Side-chain replacements in a minibinder against a maleylpyruvate isomerase family enzyme

The target is a mycothiol-dependent enzyme of the maleylpyruvate isomerase family, from Actinomycetota.

Target sequence, possibly a single domain: MPARHDQVTDPAVADALLIARRGTAYFARQLAALSDEDFAAPSLVPGWSRAHIAAHVGYNARALTRLVEWARTGIETPMYAGPAERNLEIEQGATLKPIALRHLVTHAAVHLTVEWRDLPADAWTRIVRTAQGRSVPVSETAWMRSREVWIHAVDLDNGGAFGDFPAPVVDGLLRDITGLWRTRGVGAGLVLRPTDRDAAITITDAGDGAGTVITGTAADLARWASGRGGAGVRTPDGPVPSPPRWL

Starting binder sequence: MTELEKEELKLAKKLAKDGKSSDEIIKSLQKWIYKNVPDEEYLDFMYNAHQFMAEYAKTNEEARKIVEKYLKR

All structures and outcomes here are computed predictions, plausible but untested by experiment.

1. Y42→E/L43→I, made in the starting binder as the first template, gives a predicted loss. In helix 3, an aromatic ring becomes an acid and a leucine becomes its β-branched isomer. Neither binder can be placed on the target with confidence, so contacts cannot explain the result. The starting binder remains the template.

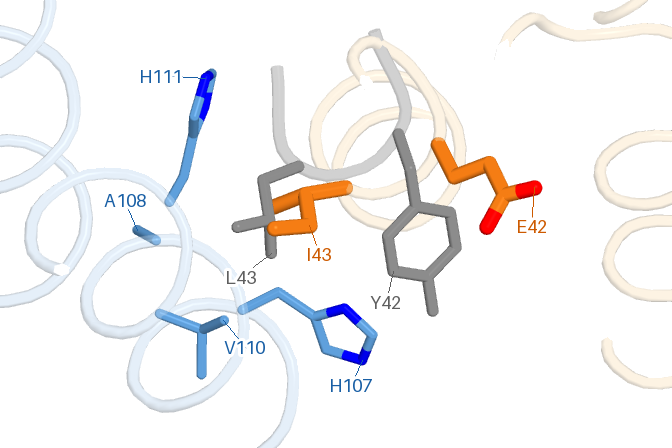
Y42→E/L43→I near target H107, A108, V110 and H111, with the old binder laid onto the new pose; old side chains are gray, new ones orange and target residues blue. Dashes in these pictures mark polar contacts in a single prediction; the text follows the consensus of the predictions, so the two can differ.

2. Y34→F scores above the template. The binder now takes a well-defined position, with F34 of helix 2 lying against target A28, R29 and A32 and making a backbone hydrogen bond to R29. The replacement removes only a hydroxyl, which suggests that this patch of alanine methyl groups and arginine methylenes prefers a wholly nonpolar ring. This design becomes the template.

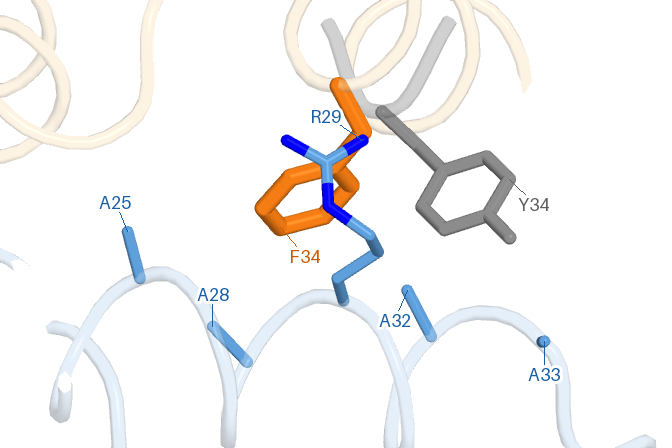
Y34→F beside target A25, A28, R29, A32 and A33.

3. F34→L/Y42→F brings a large predicted loss. In the template, both rings rest on the same helical stretch of the target, F34 at A28, R29 and A32, and Y42 at A25 and A28. The new design has no reliable placement. Leucine may cover the patch less well, or the hydroxyl of Y42 may matter, but the pair does not separate these effects. Neither replacement is kept.

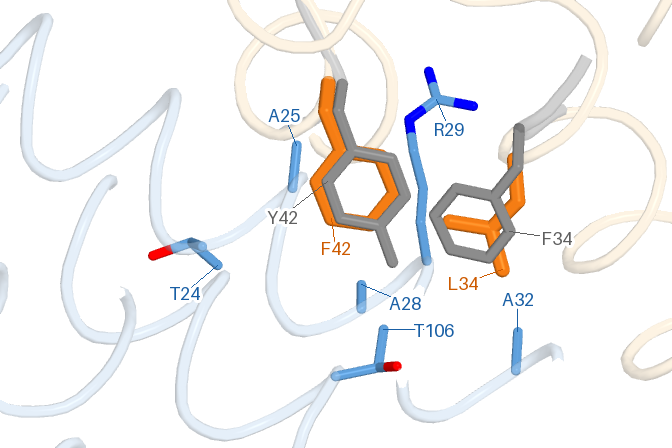
F34→L/Y42→F with target T24, A25, A28, R29, A32 and T106.

4. K35→D/Y47→D scores below the template. Binder K35, in helix 2, has no lasting contact with the target, whereas Y47, in helix 3, covers target V110 and V114. With both aspartates present, the binding position becomes uncertain. A short, charged side chain is probably a poor partner for valines, although the charge reversal at 35 may also contribute. The template is unchanged.

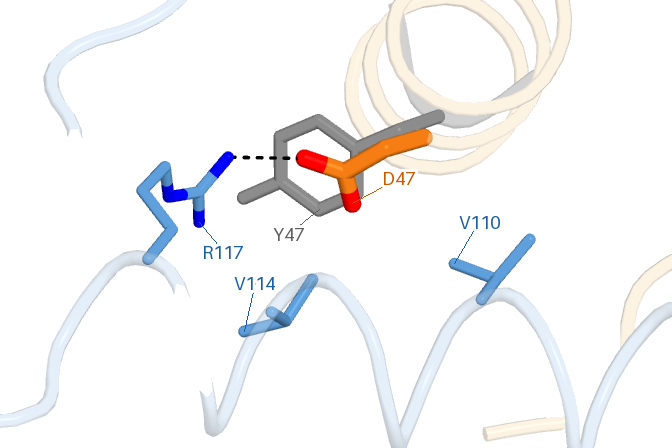
Y47→D beside target V110, V114 and R117.

5. With Y42→R/L71→Y, the design falls far below the template. Arginine puts a flexible, charged chain where the binder's ring met target A25 and A28. Tyrosine enlarges a residue in the binder's terminal loop that only grazes target H107 in the template. No dependable arrangement of the complex emerges, and either replacement could be responsible. Both are dropped.

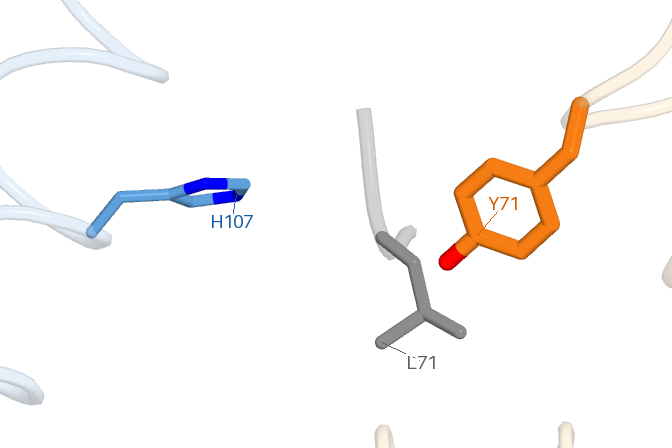
L71→Y near target H107, with the variant laid onto the earlier design's pose.

6. D39→E/K72→T produces a large predicted gain. In helix 3, binder D39 touches target A25 and forms a salt bridge with R29; the longer E39 stays against A25 but contacts and pairs with target R22 instead. In the terminal loop, K72 brushes target H103 and H107, while T72 has no persistent partner. Elsewhere, binder E5 gains a salt bridge to target R4, binder H50 settles against target T106 and H107, and binder D44 loses its contact with R4. With changes so widespread, neither replacement can take sole credit. Both enter the template.

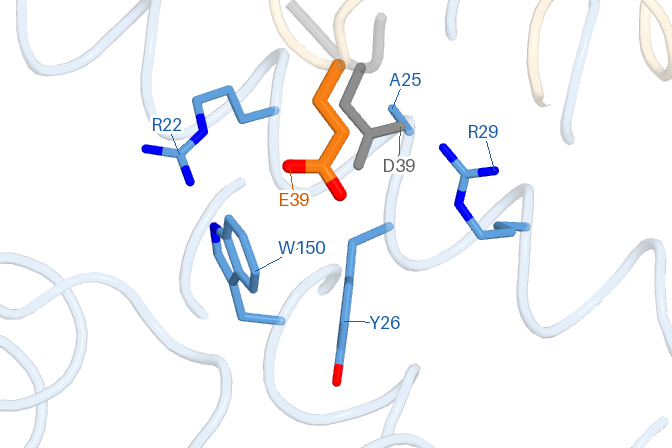
D39→E among target R22, A25, Y26, R29 and W150.

7. F34→M/Y42→F scores far below the template. Flexible methionine replaces the ring against target A28, R29 and A32, the ring against target A25 and A28 loses its hydroxyl, and the binder's placement is no longer reliable. As in design 3, nonpolar character alone seems insufficient at these positions. Because both designs contain Y42→F, however, the fault cannot be assigned to position 34. The template keeps F34 and Y42.

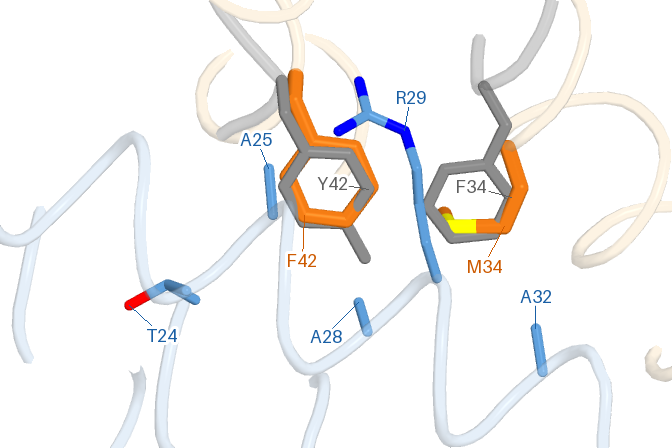
F34→M/Y42→F with target T24, A25, A28, R29 and A32.

8. E40→W/L43→E leads to a large predicted loss. Both positions lie in helix 3, and W40 meets target L18 and R22 just as E40 does. Binder L43 nestles among target R21, T24, A109, V110 and T113; E43 gains a hydrogen bond to T113 but loses R21 and V110. The cost of partly burying a carboxylate is a plausible cause. New contacts from binder I26 to target H103 and binder M46 to target T106 do not rescue the design, which is set aside.

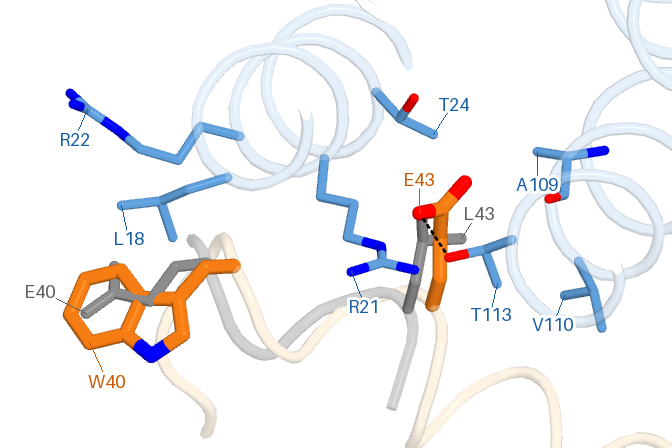
E40→W/L43→E among target L18, R21, R22, T24, A109, V110 and T113.

9. E39→D/A54→Y scores far above the template. The restored D39 lies against target R22 and A25, and its salt bridge moves from R22 back to R29. Farther along helix 3, Y54 just reaches target H107, where alanine made no regular contact, and binder M46 now meets target T106. The tyrosine is a tempting explanation, since aspartate merely returns, but it is not tested alone and its light contact hardly accounts for so large a change. This design becomes the template.

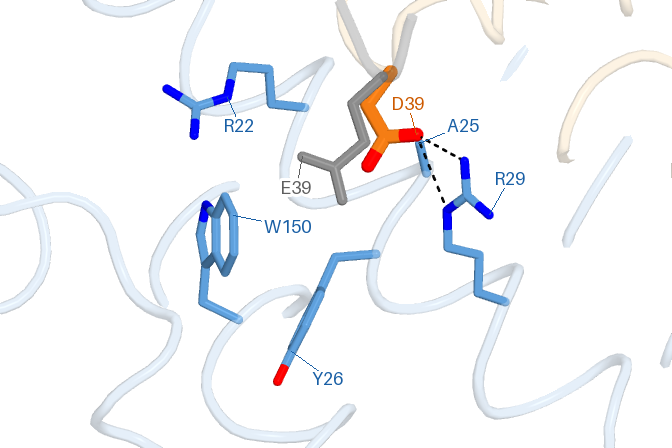
E39→D among target R22, A25, Y26, R29 and W150.

10. L43→T causes a large predicted loss. Like glutamate before it, threonine keeps target T24, A109 and T113 and hydrogen bonds to T113, but gives up R21 and V110. Binder Y42 gains contact with target T24, while binder L71 loses a backbone hydrogen bond to target H107. This single replacement isolates position 43 and suggests that a polar bond cannot make up for leucine's nonpolar reach. Threonine's lower helix propensity may add to the cost. L43 stays.

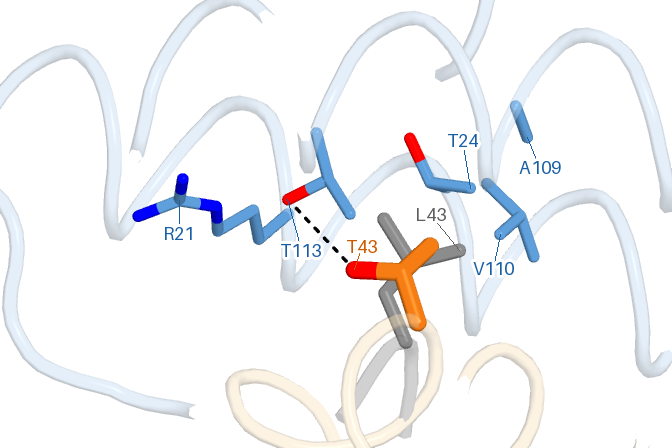
L43→T among target R21, T24, A109, V110 and T113.

11. Q30→M/Y42→D lands far below the template. Binder Q30, in helix 2, only skims target A28, A32 and T106, while Y42 sits against target A25 and A28. After the replacements, the binder has no well-defined position. Aspartate probably covers the alanines poorly. Every design that alters Y42 has scored below its template, though always with a second replacement present. The template stands.

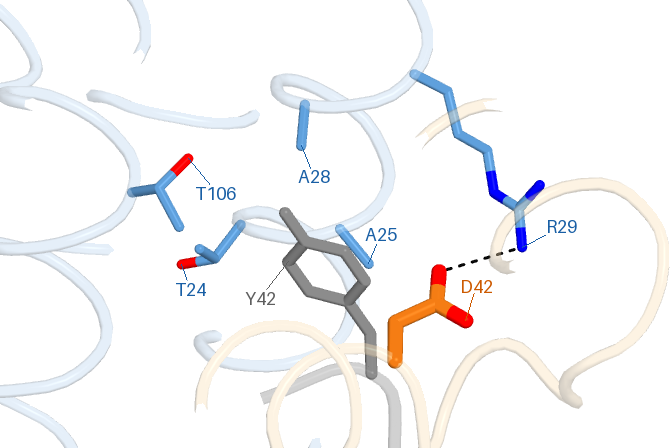
Y42→D with target T24, A25, A28, R29 and T106.

12. D44→Y gives a predicted loss. In helix 3, D44 touches A3 in the target's N-terminal loop, and tyrosine extends this contact to target R4. The added contact does not explain the result. An acid may simply suit the surroundings of a target arginine better than a bulky ring does. D44 is retained.

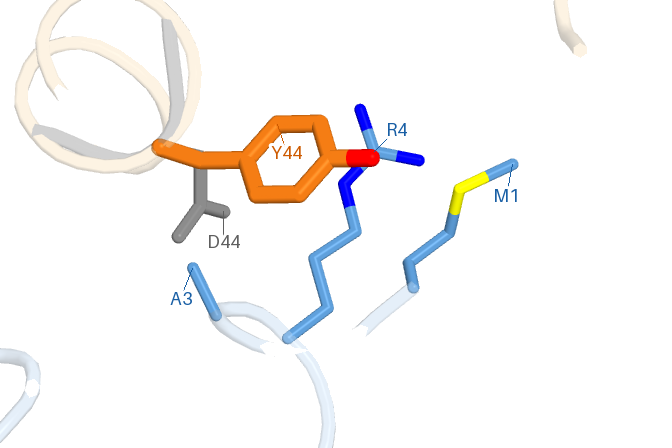
D44→Y beside target M1, A3 and R4.

13. F45→G scores about level with the template. Neither residue at this helix 3 position makes sustained contact with the target. Nearby, binder D44 gains a salt bridge to target R117, and binder L43 loses contact with target R21. The ring appears dispensable for the modelled interface, although glycine generally destabilizes helices. The template keeps F45.

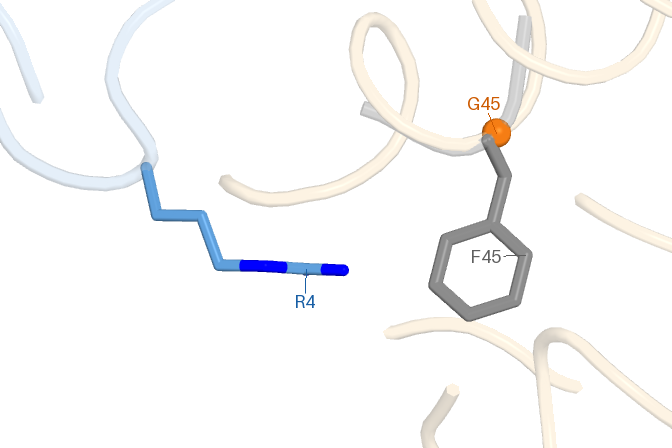
F45→G with target R4.

14. E40→W/R73→H leaves the prediction essentially unchanged. Tryptophan lies against target L18 and R22, as glutamate does. At the binder's end, R73 lightly touches target H107 and H111, and histidine does likewise while also brushing target R62. The tolerance of W40 here points to L43→E as the likelier cause of the loss in design 8. Neither replacement is carried forward.

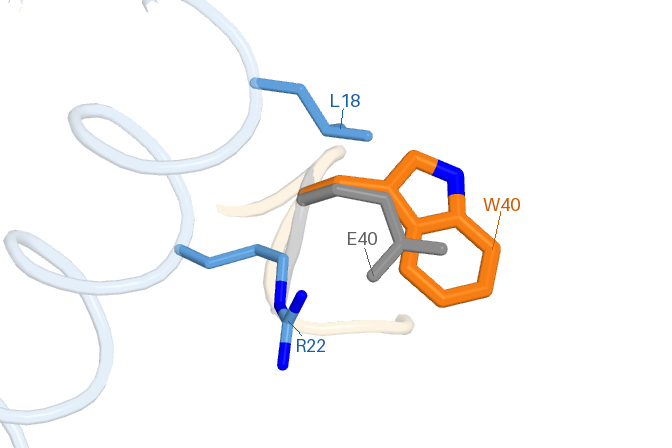
E40→W beside target L18 and R22.

15. E40→G also scores on a par with the template. Without a side chain, the binder's contact with target L18 and R22 dwindles to a faint touch on L18, R21 and R22. Since glutamate, tryptophan and glycine fare alike, position 40 seems to add little to predicted binding despite lying in the interface. E40 remains.

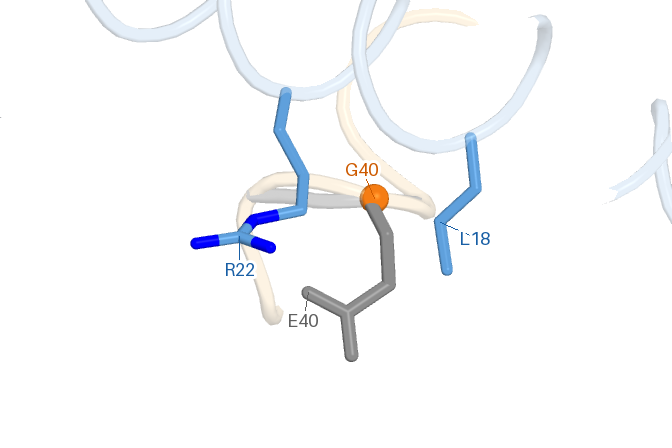
E40→G beside target L18 and R22.

16. L71→V/R73→A results in a large predicted loss. In this template, binder L71 rests against target H107 and makes a backbone hydrogen bond to it, while binder R73 grazes target H107 and H111. Neither smaller residue holds a contact, and binder Y70 also parts from target A100. The terminal loop appears to help secure this end of the interface, probably through L71, although the pair does not isolate it. The template is retained.

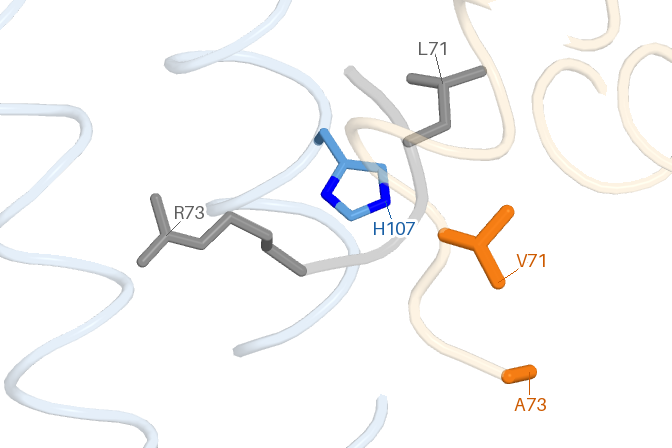
L71→V/R73→A near target H107, with the old binder laid onto the new pose.

17. F34→L/Y70→N scores far below the template. Binder L34 keeps target A28 and R29, including the backbone hydrogen bond, but no longer reaches A32. In helix 4, Y70 lies against target A100 and H103, whereas asparagine only brushes H103 and H107. Binder H50 loses target V110 and binder L71 loses its hydrogen bond to H107, while binder N48 picks up target M1. Reduced coverage at either aromatic site could explain the loss, and neither replacement is kept.

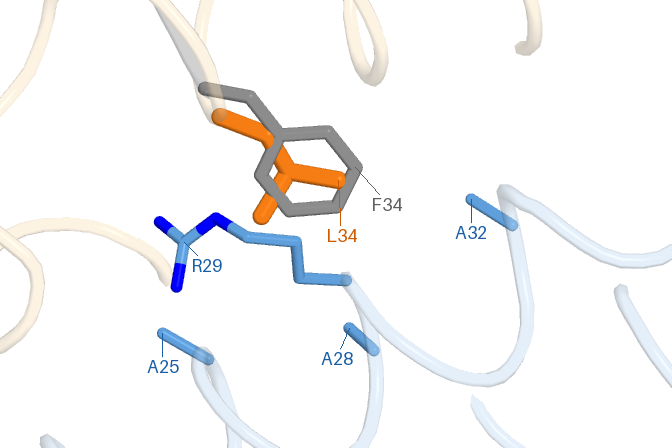
F34→L beside target A25, A28, R29 and A32.

The best of the series is design 9, which scores far above the starting binder and has a confidently predicted interface. Its net replacements are Y34→F/A54→Y/K72→T.

Final binder sequence: MTELEKEELKLAKKLAKDGKSSDEIIKSLQKWIFKNVPDEEYLDFMYNAHQFMYEYAKTNEEARKIVEKYLTR

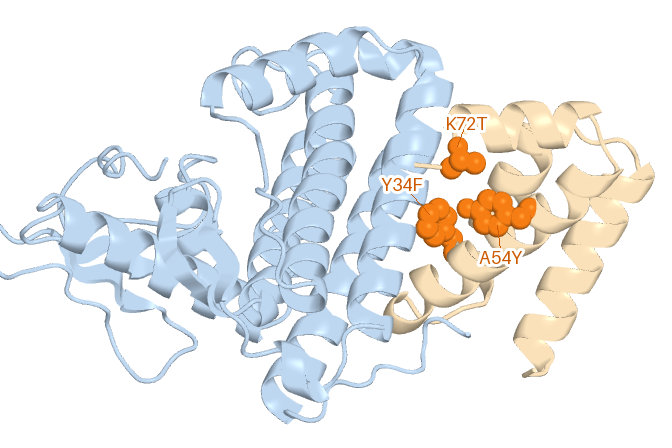
The whole final complex, with the target pale blue, the binder pale orange and the side chains that differ from the start as orange spheres.

Against this target, the predictions favor a binder that lays leucines and aromatic rings over helical surfaces rich in alanine, valine and threonine. The clearest preferences are for leucine at 43, reaching target R21, T24, A109, V110 and T113, and phenylalanine at 34, spanning target A28, R29 and A32. Paired replacements suggest keeping binder Y42 on target A25 and A28, Y47 on target V110 and V114, Y70 on target A100 and H103, and L71 on target H107.

Around this core, the favored design has an acid at 39 paired with a target arginine, along with Y54 and T72, whose separate contributions are unresolved. Binder E5 pairs with target R4, D23 hydrogen bonds to target H103, and M46 and H50 meet target T106, though none of these is varied. Binder positions 40 and 45 tolerate large changes in size.

The predictions disfavor polar residues at 43, even when they add a hydrogen bond, and tyrosine at 34 or 44. On the weaker evidence of pairs, they also argue against replacing the interface rings with charged or smaller side chains and against trimming the side chains at 71 and 73 together.